The target is the ribonuclease VapC from Gammaproteobacteria.

Target sequence: MIVLDTNIIAALMLPVPNEKVIEWLDSQQHHHLYLPSIVIAEVRFGLQRMPSGQRQAAFFKQFSSLLQTLFIGRVLGFAQQEAEIYAILRAAREAQGKPMSICDAQIAAIARVHDFALATRNTKDFEGCGIRLINPFERLL

Starting nanobody, numbered sequentially along the chain: QVQLVESGGGLVQAGGSLRLSCAASGFTFNDVMTYWYRQAPGKEREWVAAIWPDPDLAEYADSVKGRFTISRDNAKNTVYLQMNSLKPEDTAVYYCYVLYDGPYWGQGTQVTVSA

Folding the sequences together gives this model.
């Protein structure tokens, strides 16, 4: 079971696709892929900031399609249990001089609560969180 | 079951034209982007073009911009690649690709451009 960070979703939506992320996705059981609600917020915020027009509308439609197909029934929320883990993880990272952003700490907490791996481009941002880390942008060989 | 079937490849002289087709079935074609990729012998697969569900929105790799046109017919569940002013470096197997409930690739169609 693998939680996807925002940069993985962005790579899947770009019209100029990332071949390494596609190869990684080809190797996965797609029903094992999960999306944090925080990632939905970040993606939709980024799309909302685009200039209004056909391109923005096309990206919104693309993302809605992914939610209804690839991730149907596999969106993870942030509630009390995640909030408690969030506080522990974020405080521990600050004590190490490696502060986390609010969004990264929330994503990490969601992954930690479910004992899922996290796929991200920026594995260093999640080190020491007790989470298995996967970087689909790097070749496994 | 999702299927993508490419056709229209062949042998053509430099400066010539070909039109590739990708027939799609087993999914909601009108809601997804479709891509063309190509792979030359001994090289990594490279992106060529993409088209949104809105047929007016397309993107191209710099190497084919102005020569290739991607289009779609949503009523026929088909994506096209019109290839004009073909060059020997366009020689490759051409693949269509979609991301739906997972990634799906066609089997590919060979394009060979002779000098």
């Amino acid at each position: 079971m693998i939680v996807l960070d925002t940069n993985i979703i962005a790579a899947l939506m770009l019209p100029v696709p990332n071949e390494k992320v596609i190869e990684w996705l080809d190797s996965q059981q797609h029903h094992h892929l999960y999306l944090p609600s925080i990632v939905i917020a970040e993606v939709r915020f980024g799309l909302q900031r685009m200039p209004s027009g056909q391109r923005q509308a096309a990206f919104f439609k693309q993302f809605s399609s992914l939610l209804q197909t690839l991730f149907i029934g596999r969106v993870l929320g942030f509630a009390q249990q995640e909030a408690e883990i969030y506080a522990i993880l974020r405080a521990a990272r600050e004590a190490q001089g490696k502060p986390m952003s609010i969004c990264d700490a929330q994503i990490a907490a969601i992954a930690r609560v479910h004992d899922f791996a996290l796929a991200t481009r920026n594995t260093k941002d999640f080190e020491g969180c007790g989470i298995r880390l996967i970087n689909p942008f790097e070749r496994l060989l | 079951q999702v299927q993508l079937v490419e056709s229209g490849g062949g042998l053509v002289q430099a400066g010539g034209s070909l039109r590739l087709s990708c027939a799609a079935s087993g999914f909601t074609f009108n809601d997804v982007m479709t891509y063309w990729y190509r792979q030359a012998p001994g090289k990594e697969r490279e992106w060529v073009a993409a088209i949104w569900p809105d047929p007016d929105l397309a993107e191209y790799a710099d190497s084919v911009k102005g020569r290739f046109t991607i289009s779609r017919d949503n009523a026929k569940n088909t994506v096209y690649l019109q290839m004009n002013s073909l060059k020997p470096e366009d020689t490759a197997v051409y693949y269509c690709y979609v991301l739906y409930d997972g990634p799906y690739w066609g089997q590919g169609t060979q394009v060979t451009v002779s000098a």

Every structure and binding change below is a computed prediction, and none was measured.

## W52A

The binder's Trp52, in CDR2, lay against the target's Pro15, Ala58 and Phe59. In a word, the prediction for W52A was "worse". Alanine made no consistent contact, and the binder's Leu57 and Trp105 also lost packing. A methyl group was probably too small to cover this nonpolar patch.

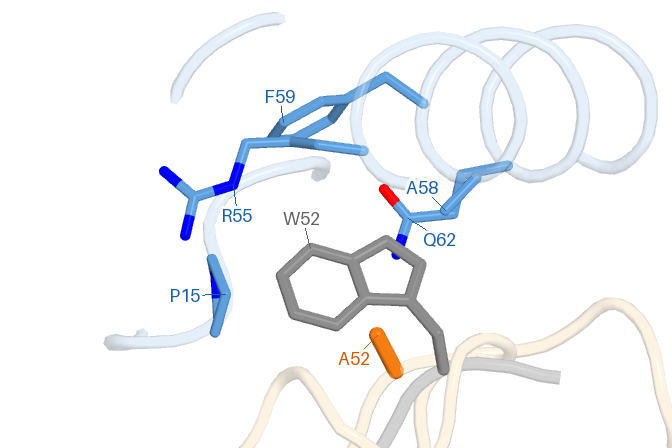
W52A near target Pro15, Ala58 and Phe59, with the old side chain gray, the new one orange and target residues blue. Only one of the repeated predictions is pictured each time, with dashes for its possible hydrogen bonds; the discussion ignores those that don't recur across predictions.

## P103F

This substitution replaced CDR3's Pro103, which rested against the target's Leu25, Asp26 and His30. The mutant's predicted binding was weaker than the parent's. It could not be placed reliably on the target, so any explanation is tentative, but a large, rigid ring may not fit there.

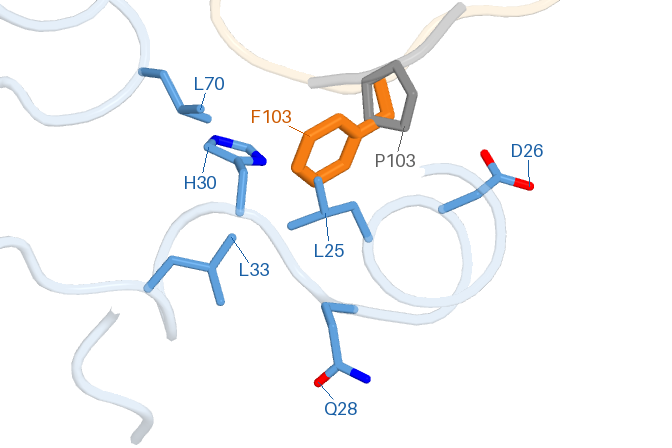
P103F with target Leu25, Asp26 and His30.

## Y100G

Tyr100 in CDR3 touched the target's Thr69 and hydrogen-bonded to it through the backbone. With Y100G adopted, the target was expected to be held more weakly. The binding geometry was again uncertain. Glycine can still make backbone hydrogen bonds, so lost packing or a floppier loop seemed the likelier cause.

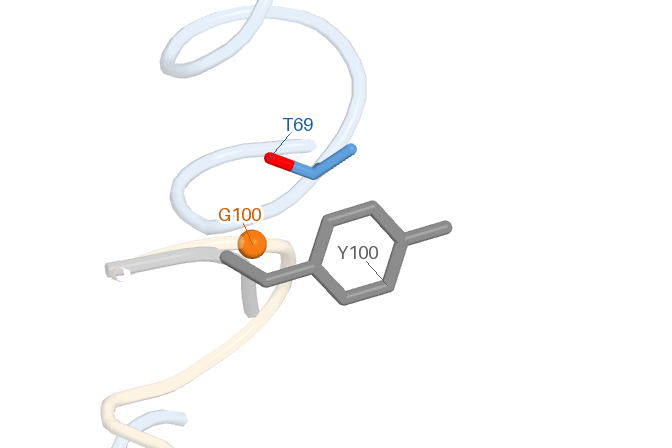
Y100G beside target Thr69.

## D31N

Asp31 in CDR1 formed a salt bridge with the target's Lys61. The one-word forecast for D31N was "neutral", and the parent stayed. Asn31 made a backbone hydrogen bond to target Ser65, while the binder's Asn30 gained one to Lys61. These may have compensated for the lost charge pair.

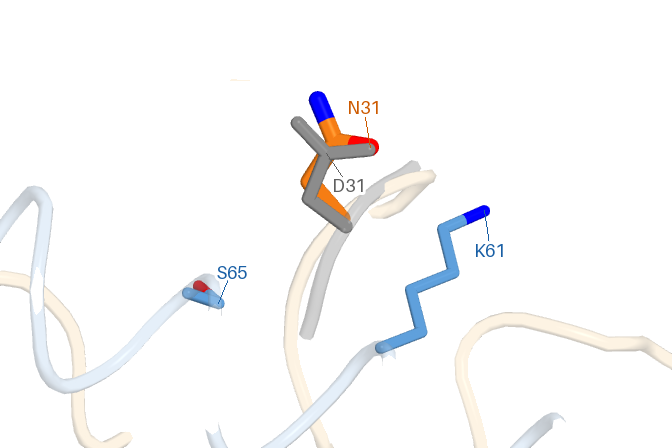
D31N with target Lys61 and Ser65.

## V32F+E59L+P103M

In the parent, Val32 grazed target Ser65, Glu59 touched target Pro15 and paired with Arg55, and Pro103 met target Leu25, Asp26 and His30. Modelled binding fell below the parent's.

Phe32 reached target Lys61, Gln62 and Ser65, and Met103 reached Leu12 and Ile22 while leaving His30. Leu59 kept the Pro15 contact but could not form the salt bridge. That loss may have outweighed the new packing, although neighbouring contacts also shifted and no substitution was isolated.

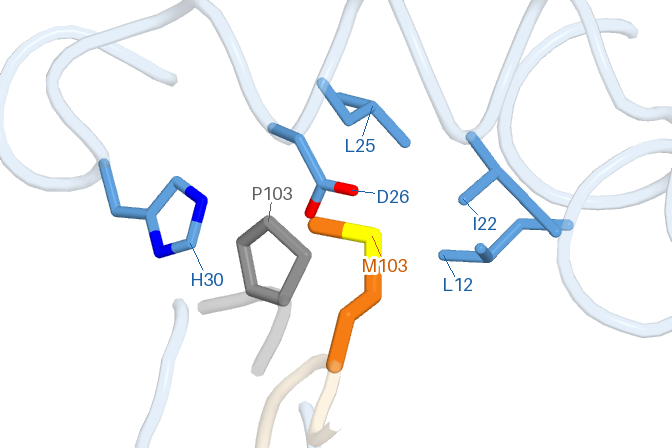
P103M with target Leu12, Ile22, Leu25, Asp26 and His30.

## A50L+Y97L+P103H

The binder's Ala50 brushed target Pro15, Tyr97 leaned on target Ile22, and Pro103 sat by target Leu25, Asp26 and His30. Together, these substitutions were predicted to loosen the hold on the target greatly. No dependable complex emerged, so the contacts explained nothing. Another ring at 103 was a suspect, but so were the other two changes.

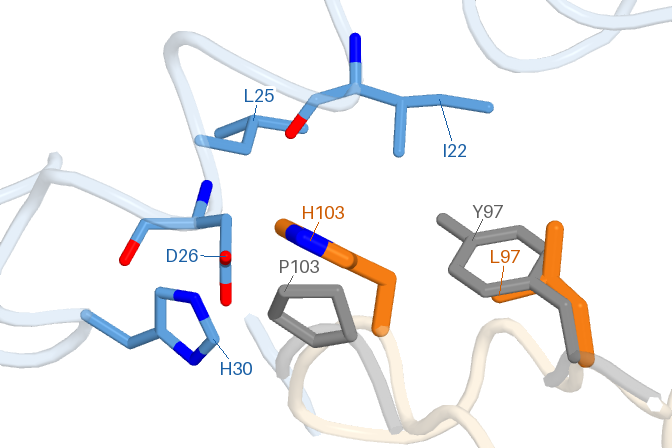
P103H and Y97L with target Ile22, Leu25, Asp26 and His30.

## W52Y+D54M+P103S

Here Trp52 covered target Pro15, Ala58 and Phe59, Asp54 only skimmed target Gln54, and Pro103 had its usual contacts around target Asp26. The prediction came out as "better", and this mutant became the parent.

Tyr52 preserved the tryptophan's contacts, Met54 met target Ala58, and Ser103 hydrogen-bonded to target Asp26. The binder's Leu57 picked up target Arg55, and its Asn30 bonded to target Lys61 as the Asp31 salt bridge disappeared. A small hydroxyl plausibly suits the target's carboxylate, but the credit belonged to the whole set.

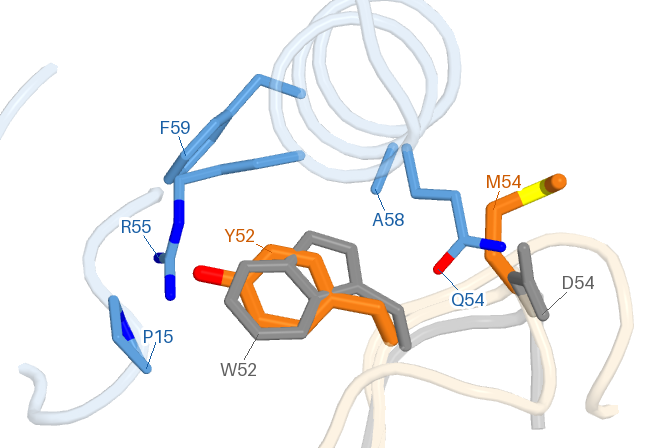
W52Y and D54M with target Pro15, Gln54, Arg55, Ala58 and Phe59.

## L57F+G102R+S103G

The new parent's Leu57 lay along target Arg55, Gly102 was marginally near target His30 and Leu70, and Ser103 bonded to target Asp26. Computed binding was weaker than the parent's. Phe57 still touched Arg55 and Arg102 reached His30, but Gly103 hardly engaged Asp26. The missing hydroxyl was a reasonable, though untested, explanation.

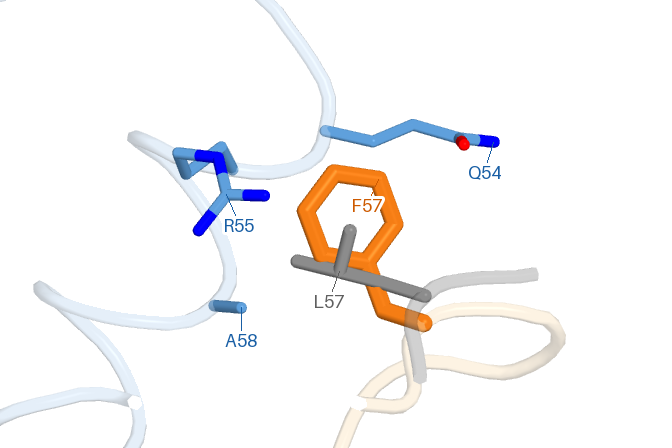
L57F with target Gln54, Arg55 and Ala58.

## E59W

The binder's Glu59 contacted target Pro15 and made the salt bridge to Arg55. Adopting E59W was expected to weaken the grip on the target. Tryptophan touched both residues but offered no charge. With this substitution isolated, and Leu59 pointing the same way earlier, the acid seemed more valuable than extra nonpolar surface.

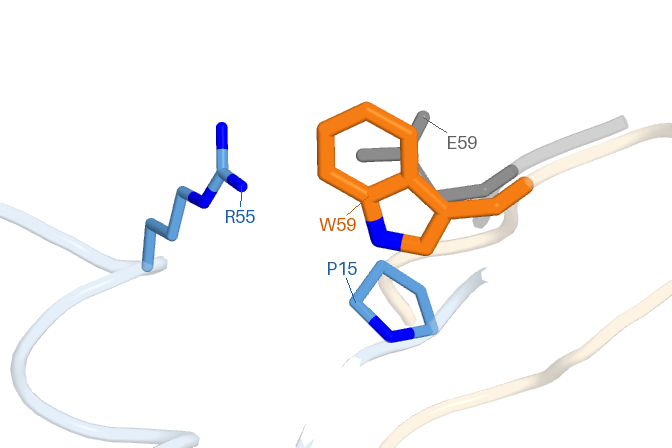
E59W with target Pro15 and Arg55.

## Y52V

Tyr52 in the binder spanned target Pro15, Ala58 and Phe59. Summed up, the forecast for Y52V was "worse". Valine kept Pro15 and Ala58 but fell short of Phe59, and the binder's Asn30 lost its hydrogen bond despite small packing gains elsewhere. As with alanine, the site appeared to need the reach of an aromatic ring.

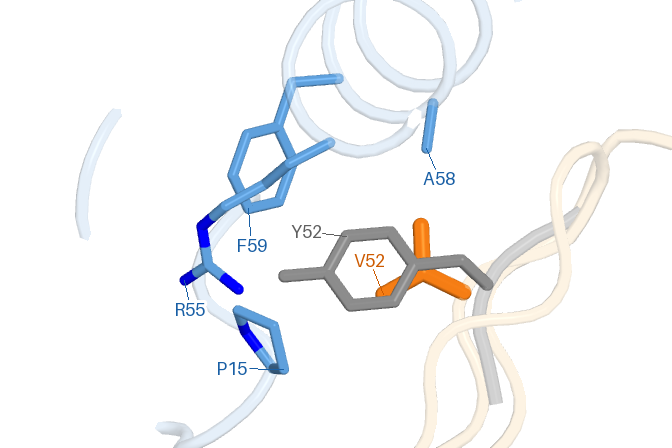
Y52V with target Pro15, Ala58 and Phe59.

## M33V+A50M+L57F

The parent's Met33, in CDR1, bridged target Pro15 and Gln62, while Ala50 brushed Pro15 and Leu57 met target Arg55. This mutant's predicted binding was below the parent's. Val33 retained only Gln62, Met50 moved against Pro15, and Phe57 stayed on Arg55. Shortening residue 33 may have hurt, but Phe57 had now appeared in two unfavorable combinations and could not be excluded.

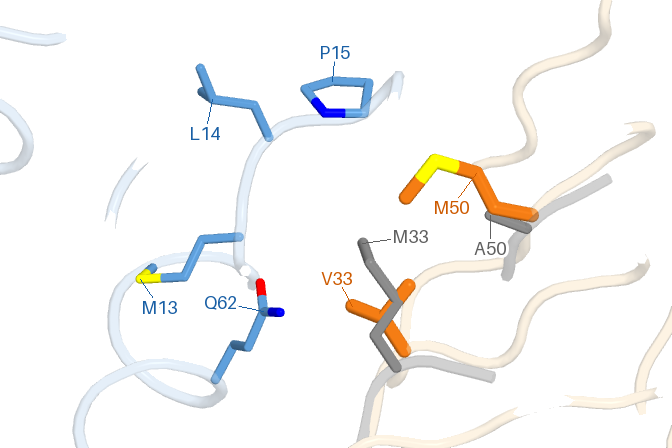
M33V and A50M with target Leu14, Pro15 and Gln62.

## L57A+Y100T+D101P

Leu57 rested on target Arg55, while Tyr100 and Asp101 both touched target Thr69, the tyrosine adding its backbone hydrogen bond. With this set, the target was predicted to be held far more weakly.

Thr100 kept the bond and touched target Gln62, Ser65 and Leu66, but Ala57 lost steady contact and Pro101 nearly left Thr69. The binder's Tyr52, Glu59 and Leu99 also lost contacts with target Phe59, Pro15 and Leu25, respectively. Such scattered losses suggested that the nanobody had shifted, perhaps because proline constrained CDR3 or alanine removed support from CDR2.

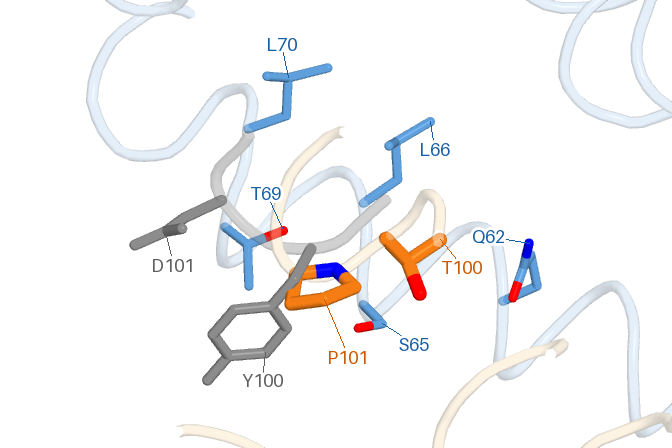
Y100T and D101P with target Gln62, Ser65, Leu66 and Thr69.

## N30D

Asn30 in CDR1 had a backbone hydrogen bond to target Lys61. "Neutral" best described the prediction, so the parent was retained. Asp30 only grazed the lysine, and the binder's Trp105 gained packing against target Asp26. Putting an acid near a base evidently did not guarantee a salt bridge.

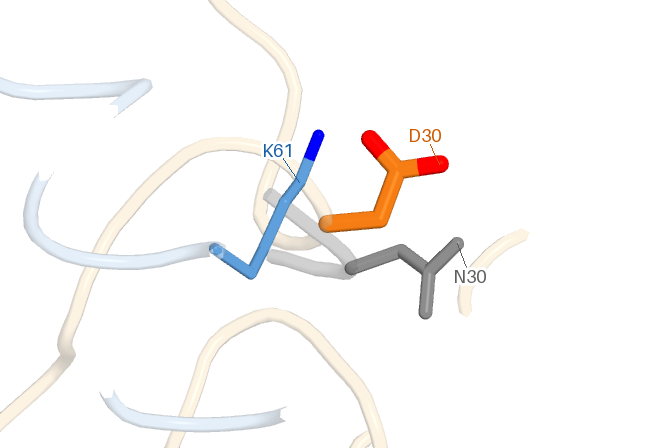
N30D beside target Lys61.

## M33F+M54G+Y100V

The parent's Met33 touched target Pro15 and Gln62, Met54 touched target Ala58, and Tyr100 held target Thr69. Modelled binding was stronger than the parent's, and this mutant took its place.

Phe33 kept the methionine's contacts, reached target Phe59 and made a backbone hydrogen bond to Gln62. Val100 retained the Thr69 interactions and added a backbone-to-backbone bond with target Leu70. Gly54 made little contact, and the binder's Asp31 regained its salt bridge as Asn30 let go of target Lys61. Fuller nonpolar coverage and a better-seated CDR3 were plausible contributors, though neither was tested alone.

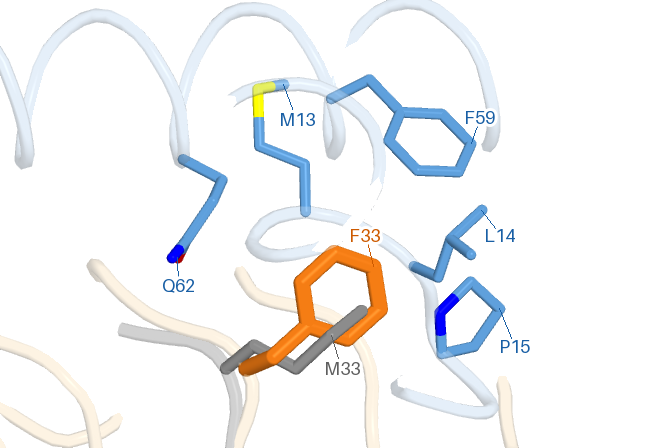
M33F with target Pro15, Phe59 and Gln62.

## P55V

Pro55 in CDR2 rested against target Gln54 and Ala58. With P55V, the target was predicted to be held far more tightly, and the substitution was kept. Valine touched only Gln54, so its contacts did not explain the gain. Removing proline's backbone constraint next to Gly54 may have let the loop settle better.

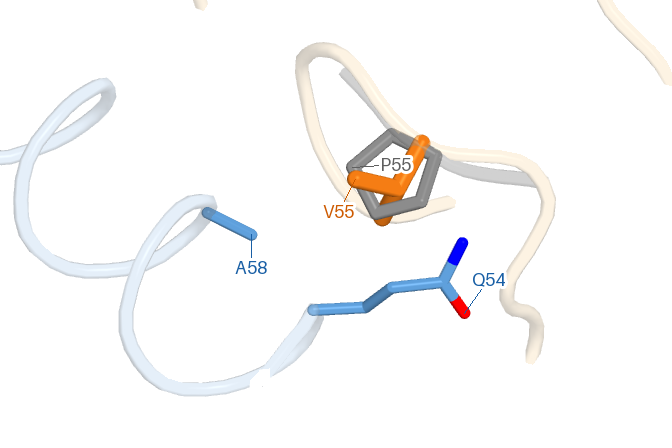
P55V with target Gln54 and Ala58.

## What the predictions favor

The best design carried M33F+W52Y+D54G+P55V+Y100V+P103S. It had a confidently modelled interface and far stronger predicted binding than the starting nanobody.

Final sequence: QVQLVESGGGLVQAGGSLRLSCAASGFTFNDVFTYWYRQAPGKEREWVAAIYPGVDLAEYADSVKGRFTISRDNAKNTVYLQMNSLKPEDTAVYYCYVLVDGSYWGQGTQVTVSA

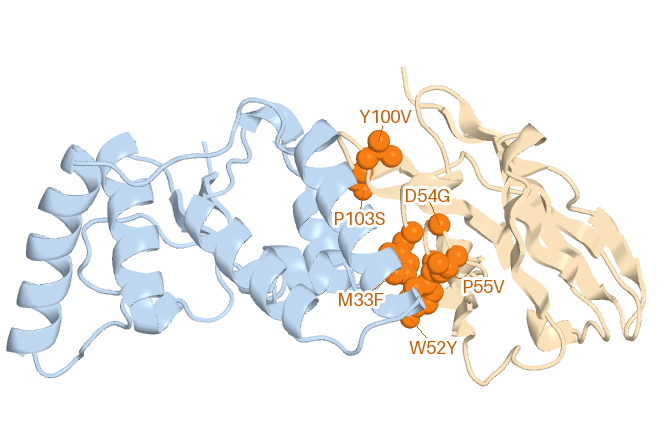
The final complex, with the target pale blue, the binder pale orange and side chains that differ from the start as orange spheres.

The predictions favor aromatic coverage of the target's Pro15, Ala58 and Phe59 patch. That means Tyr or Trp at binder position 52 and, on evidence from a combination, Phe at 33. Beside the patch, they favor Glu59 in the binder to pair with target Arg55, and valine over proline at binder position 55, at least next to Gly54.

In CDR3, the favored design has Val100 holding target Thr69 and a small hydroxyl at 103 for target Asp26. The binder's Tyr97 and Leu99 cover target Ile22, Leu12, Leu25 and Leu66. Its Tyr35, Arg45, Trp47 and Trp105 also contribute contacts, though they were never varied. Binder positions 30 and 31 tolerated swaps between Asn and Asp.

The predictions argue against small side chains at binder position 52, losing the acid at 59, glycine at 100 and bulky rings at 103. Phe57 and Pro101 are also doubtful, but appeared only in combinations.